Researcher: The target is a BrnT family toxin from Gammaproteobacteria: MPVLSLFGLIFEWHDDKFELVHKKRGITLDEVASVFFDSNSLEKEDFGAYSEQRTLIIGMSNQARLLVVVWTQRDETYRIITAFFPTKHQEREYAHARH

The starting design is a 92-residue minibinder: QLYKEKFPFTASDIKQKNDSIEFLKKKAKEKGIPVTDAQLEEAVDGVLNLRNDLRSKGKSPKEIRRELAKFTDKHKNHPLFMAAFLPDGAAQ

The two are predicted to dock like this:
């Protein structure tokens, strides 16, 4: 499984197939990882996940665009489930939470 | 010495360091940002030592992420952090 170590954090796709799926969307693991270094990012817990805790982060990527990233934490590794572009509502949530 | 004695690198930390250096060399080359081996090692060591310091103090993963983000932003003009965080077209 491809693993990315970036500035003391470890990232990987939750499933090996997700790298290709997200590459077709133009979203790479390194761009996803960069979102986690946005000090203005907004995190939300997924309260409906019964088998595994999921967290959602909205943040600015190293491509100067907002992403929504869903992940779960396993030990010290961020396992990325999916990443996609925010809705207009989510963009407003990010803008209002910036402070 | 005090800093390093506090935060020795495990085998896993050494692997993370080497993997980070390999990745960032590649990104710097793709973006045309000249970097030296010394700059790569200095920046990656600094970040790993900061992370290990925060872990030793019992900080949560979210708190560690926030501090790492502040550190990279504070040094945003360092070539290595530019390689990681500057948009692909901006270095041209």

What does the site look like?

Modeller: It centres on the target's loop residue F7, surrounded by binder L24, V47, T72, F81, A84 and F85, drawn from all four helices. Target F37 offers more hydrophobic surface, while binder K27, R55 and R65 form salt bridges with target D30, E76 and E43, respectively. These structures and all the shifts in binding are computed, not measured. Each step changes the best binder so far, which we call the template.

Researcher: The first step is F23→A + F85→Y. F23 in helix 1 lies against target L4, L6 and D30, and F85 in helix 4 against F7, S34 and F37. Does the pair leave affinity intact?

Modeller: No, predicted affinity drops. A23 only grazes target L4, and Y85 keeps just F37. Lost hydrophobic contact is the likely cause, though either change could be responsible.

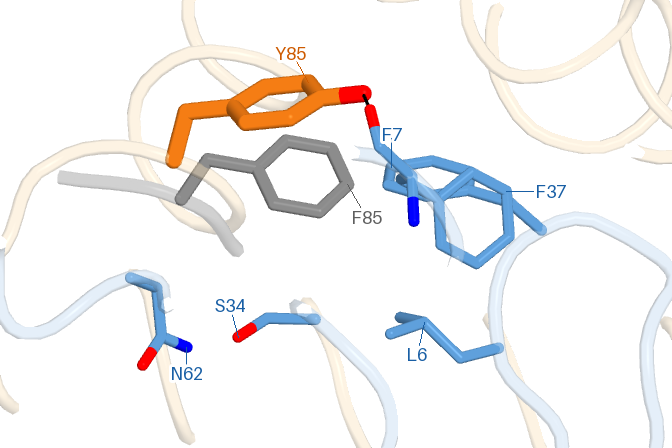
F85→Y near target F7, S34 and F37, with the old side chain gray, the new one orange and target residues blue. In every panel, a dashed line is a polar contact in that particular model; the text follows the consensus of the predictions, so the two can differ.

Researcher: A69 in helix 3 shares target F37 with binder F85. Tighter or looser binding after A69→M + F85→V?

Modeller: Neither, really, in the prediction, so the template stays. M69 still meets target F37, V85 reaches F7 and F37, and binder P61 gains target Q73. A smaller residue at 85 seems tolerable here, perhaps because both target rings stay covered.

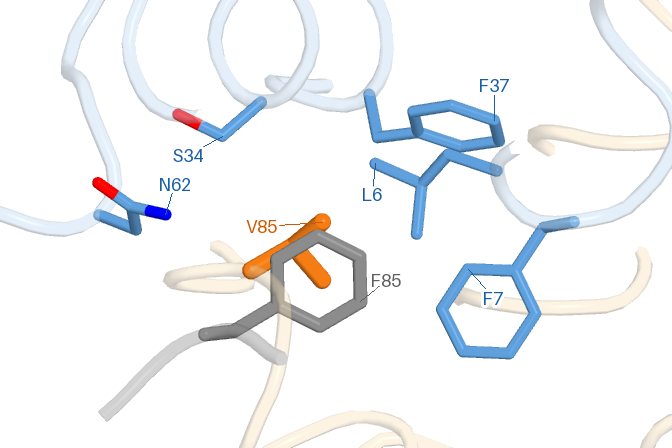
F85→V beside target F7, S34 and F37.

Researcher: R65 in helix 3 pairs with target E43 and leans on L9, F36 and Y78, while L80 in helix 4 brushes F7. Predict the consequence of R65→E + L80→F for target engagement.

Modeller: Probably far weaker engagement. No reliable bound arrangement is predicted, so there are no new contacts to read. Glutamate may be repelled by target E43, but L80→F could also contribute.

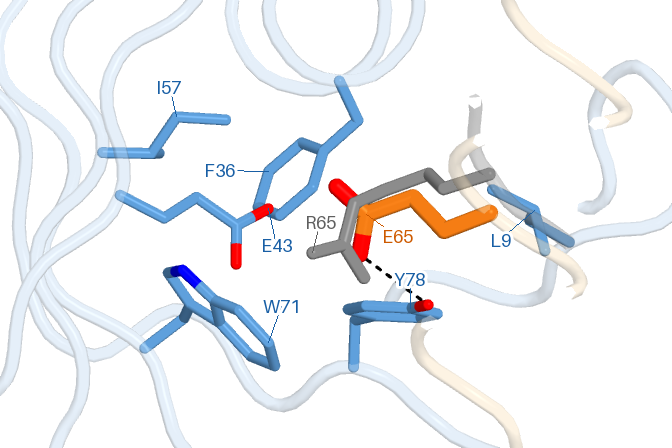
R65→E with target L9, F36, E43 and Y78.

Researcher: Binder F81 and F85, both in helix 4, rest on target F7. Does affinity survive F81→P + F85→I?

Modeller: No, it is predicted to fall. P81 has no lasting contact, and I85 keeps only target F7. Binder M82 and L86 move onto that ring, but A84 loses target F7 and N62, and P87 loses Q63. The reshuffle suggests that proline distorts the helix, although its effect is not isolated.

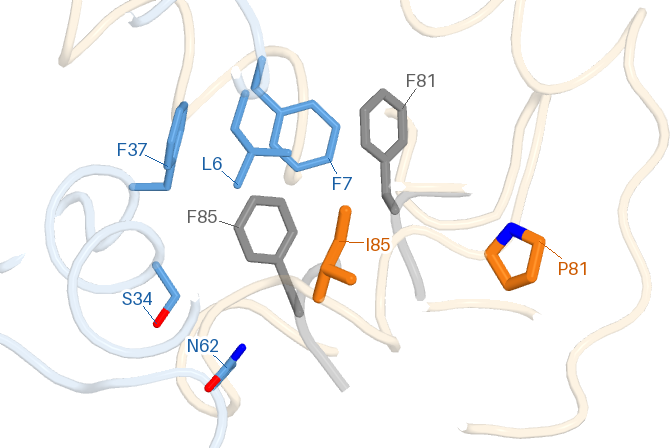
F81→P + F85→I near target F7, F37 and N62.

Researcher: R65→I + A69→W replaces the binder's partner for target E43 and a small residue against F37. Tighter or looser?

Modeller: Far looser, by prediction, with no dependable placement of the binder. Isoleucine cannot make arginine's polar contacts, and tryptophan may crowd target F37, but both explanations are inferences.

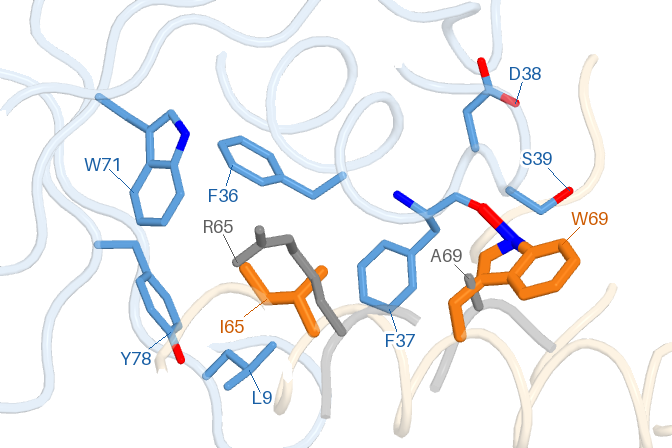
R65→I + A69→W with target L9, F36, F37 and Y78.

Researcher: What should F23→T + R65→Q do to engagement? It removes the ring over target L4, L6 and D30, and the charge facing E43.

Modeller: Probably little, and the template stays. T23 has no stable contact, but Q65 hydrogen-bonds to the backbone of target F36 and lies against F36 and Y78. Binder P61 gains a backbone hydrogen bond to target Y78, while A84 loses its own to N62. Apparently neither the ring nor the salt bridge is indispensable when other contacts compensate.

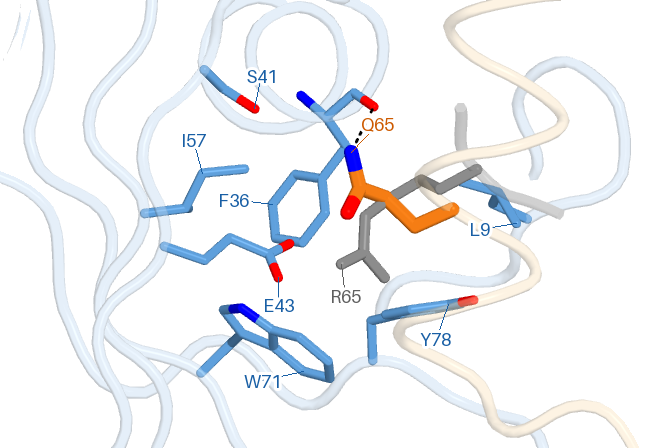
R65→Q among target F36, E43 and Y78.

Researcher: S20 in helix 1 hydrogen-bonds to the backbone of target S5, and R66 in helix 3 has no regular partner. Does S20→N + R66→S leave affinity intact?

Modeller: Predicted affinity actually increases, and this becomes the template. N20 bonds to the backbone of both target S5 and F7, and fits against S5 and L6. S66 stays out of contact. The amide's extra backbone bonding is the likelier explanation, though the changes come together.

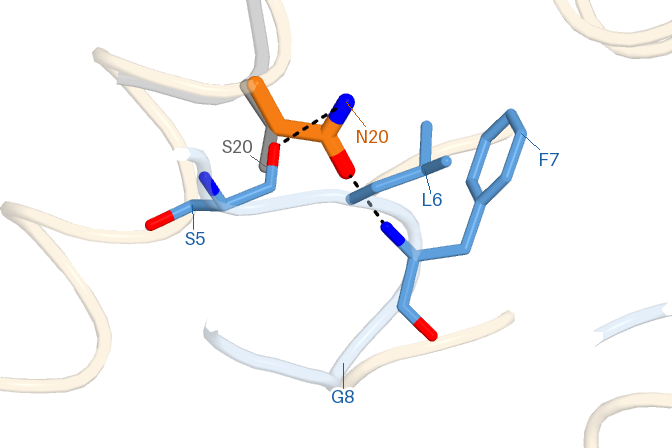
S20→N alongside target S5, L6, F7 and G8.

Researcher: F23→A + F85→M removes the binder's rings facing target L4 and L6 on one side, and F7 and F37 on the other. Tighter or looser?

Modeller: Much looser, as modelled. A23 makes no persistent contact, and M85 holds only target S34. Binder R55 settles against target E76, but that presumably cannot offset giving up both hydrophobic patches.

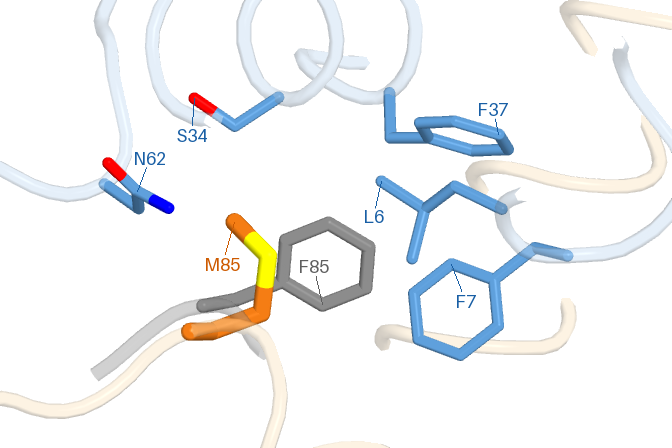
F85→M near target F7, S34 and F37.

Researcher: S12 in helix 1 just reaches target E76. Predict the effect of S12→N on engagement.

Modeller: Probably no real difference, so it is not carried forward. N12 does hydrogen-bond to target E76, but a bond at the rim may do little more than replace one with water.

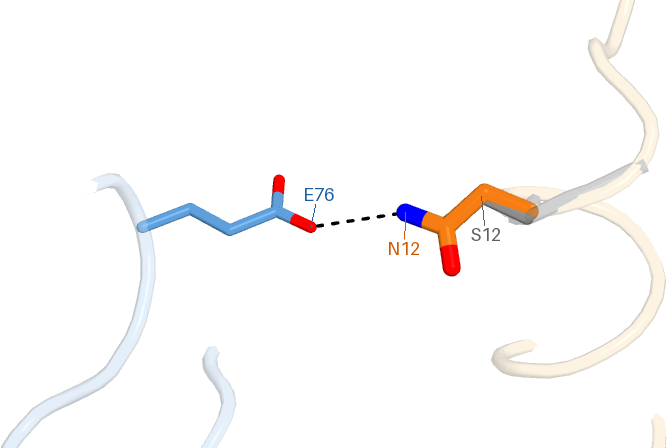
S12→N next to target E76.

Researcher: Binder F85 covers target F7, S34 and F37, and L86, in the following loop, skims N62. Is affinity preserved after F85→S + L86→M?

Modeller: No, computed affinity drops. Both new residues merely brush target N62. Since position 86 behaves much as before, the likely cause is that small, polar serine leaves the target's aromatic patch uncovered.

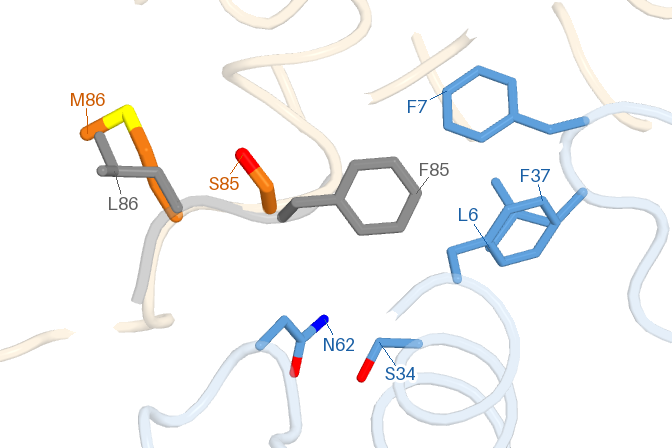
F85→S + L86→M with target F7, F37 and N62.

Researcher: V47 in helix 2 touches target F7, and the binder's loop residue P87 sits against Q63 and A64. Tighter or looser after V47→L + P87→R?

Modeller: Looser, the prediction says. L47 still meets target F7 and binder R55 gains contact with E76, but R87 only grazes D38 and A64. Losing proline's snug fit may hurt, as may extra bulk at 47.

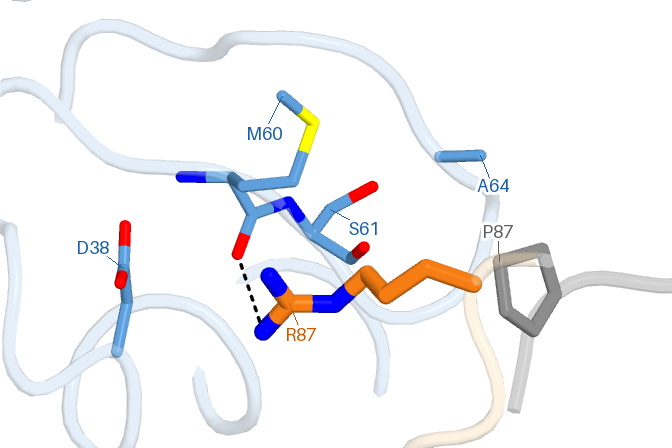
P87→R near target D38 and A64, with the old binder laid onto the new pose.

Researcher: In helix 3, P61 lightly touches target Q73 and Y78, and K62 hardly reaches E43. What do you expect for engagement after P61→M + K62→R?

Modeller: Probably stronger engagement, and both changes join the template. M61 lies across target Q73, T77 and Y78, and R62 forms a salt bridge with E43. Binder R65 trades a hydrogen bond to target Y78 for bonds to S41 and the F36 backbone. Greater reach plausibly helps at both positions, though their shares cannot be separated.

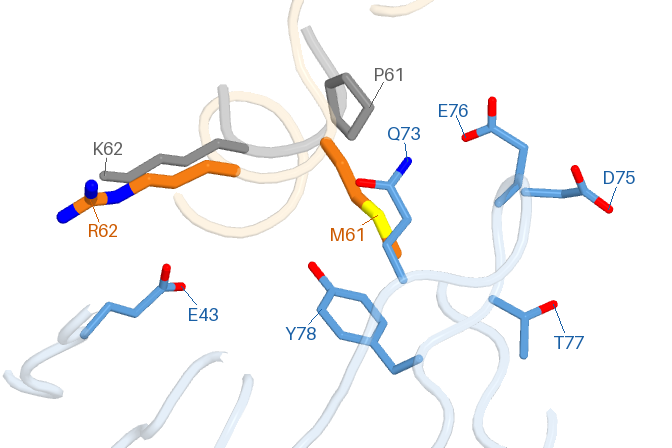
P61→M + K62→R facing target E43, Q73, T77 and Y78.

Researcher: Binder N20 holds the backbone of target S5 and F7, while R65 bonds to F36, S41 and E43. Tighter or looser after N20→Y + R65→L?

Modeller: Far looser is the prediction, and no trustworthy complex emerges. Leucine cannot supply those polar bonds, and tyrosine may be too large to sit against the target backbone, so two anchors may fail together.

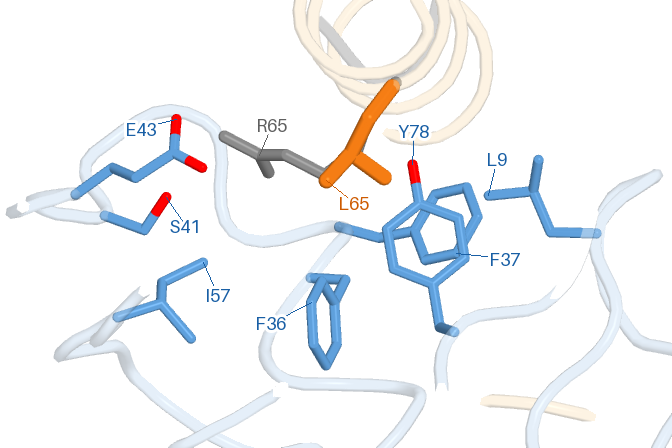
R65→L amid target F36, S41, E43 and Y78.

Researcher: Binder V47 meets target F7, and A69 now touches F37 and S39. Predict the consequence of V47→F + A69→G for engagement.

Modeller: Probably weaker engagement. F47 keeps target F7, but G69 scarcely reaches F37. Binder R65 swaps its hydrogen bonds to target F36 and S41 for one to Y78, while binder L68 and D73 pick up F37 and S39. Glycine may loosen helix 3, and phenylalanine may crowd target F7.

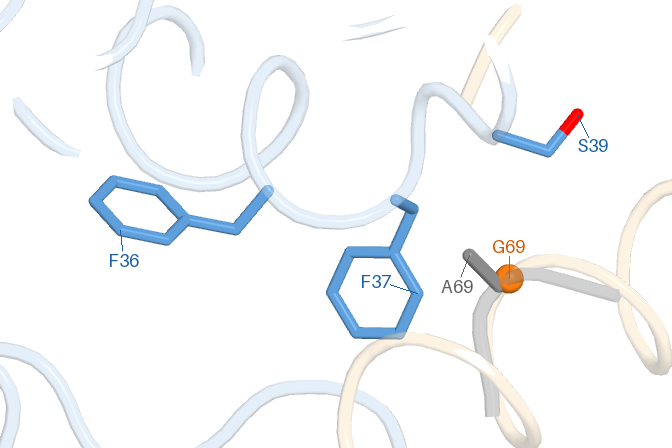
A69→G beside target F36, F37 and S39.

Researcher: F81 in helix 4 rests against target F7. Does F81→M alone leave affinity intact?

Modeller: In fact, predicted affinity rises, and M81 enters the template. It keeps the contact with target F7, and binder T72 regains its own. Flexible methionine may let neighbouring side chains close around the ring more easily.

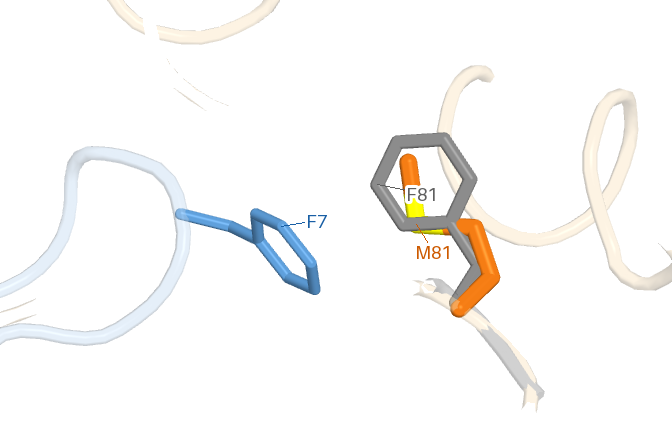
F81→M against target F7.

Researcher: Binder V47 also borders target F7, whereas S66 has no consistent contact. Tighter or looser after V47→A + S66→R?

Modeller: Tighter, as computed, and both are kept. A47 still touches target F7, and the restored R66 still has no steady partner. Since leucine and phenylalanine at 47 both appear in poorer variants, a small residue may give that ring room. The contacts alone do not explain the gain, however, and R66 could act indirectly.

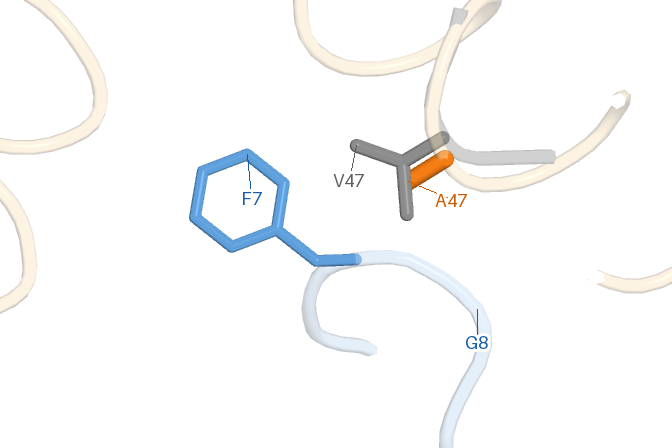
V47→A near target F7 and G8.

Researcher: Which design ranks best overall?

Modeller: This last template, which is predicted to bind far better than the start and has a confidently modelled interface. It carries S20→N + V47→A + P61→M + K62→R + F81→M: QLYKEKFPFTASDIKQKNDNIEFLKKKAKEKGIPVTDAQLEEAVDGALNLRNDLRSKGKSMREIRRELAKFTDKHKNHPLMMAAFLPDGAAQ

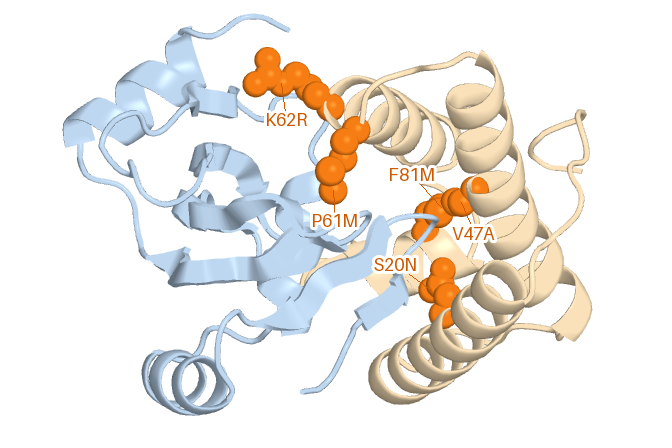
The final complex, with the target pale blue, the binder pale orange and side chains that differ from the start as orange spheres.

Researcher: So what does this target want from a binder?

Modeller: The predictions favor a close but uncrowded hydrophobic cradle for target F7 and F37. On the binder, that means L24, T72 and A84, methionine at 81, probably a small residue at 47, and phenylalanine at 85, although valine there is tolerated alongside M69.

Around that core, they favor asparagine at 20 for the backbone of target S5 and F7, methionine at 61 over Q73, T77 and Y78, and arginines at 62 and 65 facing E43. Binder K27 and R55 keep their salt bridges, though neither is varied.

They argue against glutamate or hydrophobic residues at 65, proline at 81, glycine at 69, bulk at 20 or 47, arginine at 87, and anything at 85 that lets go of either target ring. Each of those warnings comes from paired changes, so it is less certain than the preference for M81.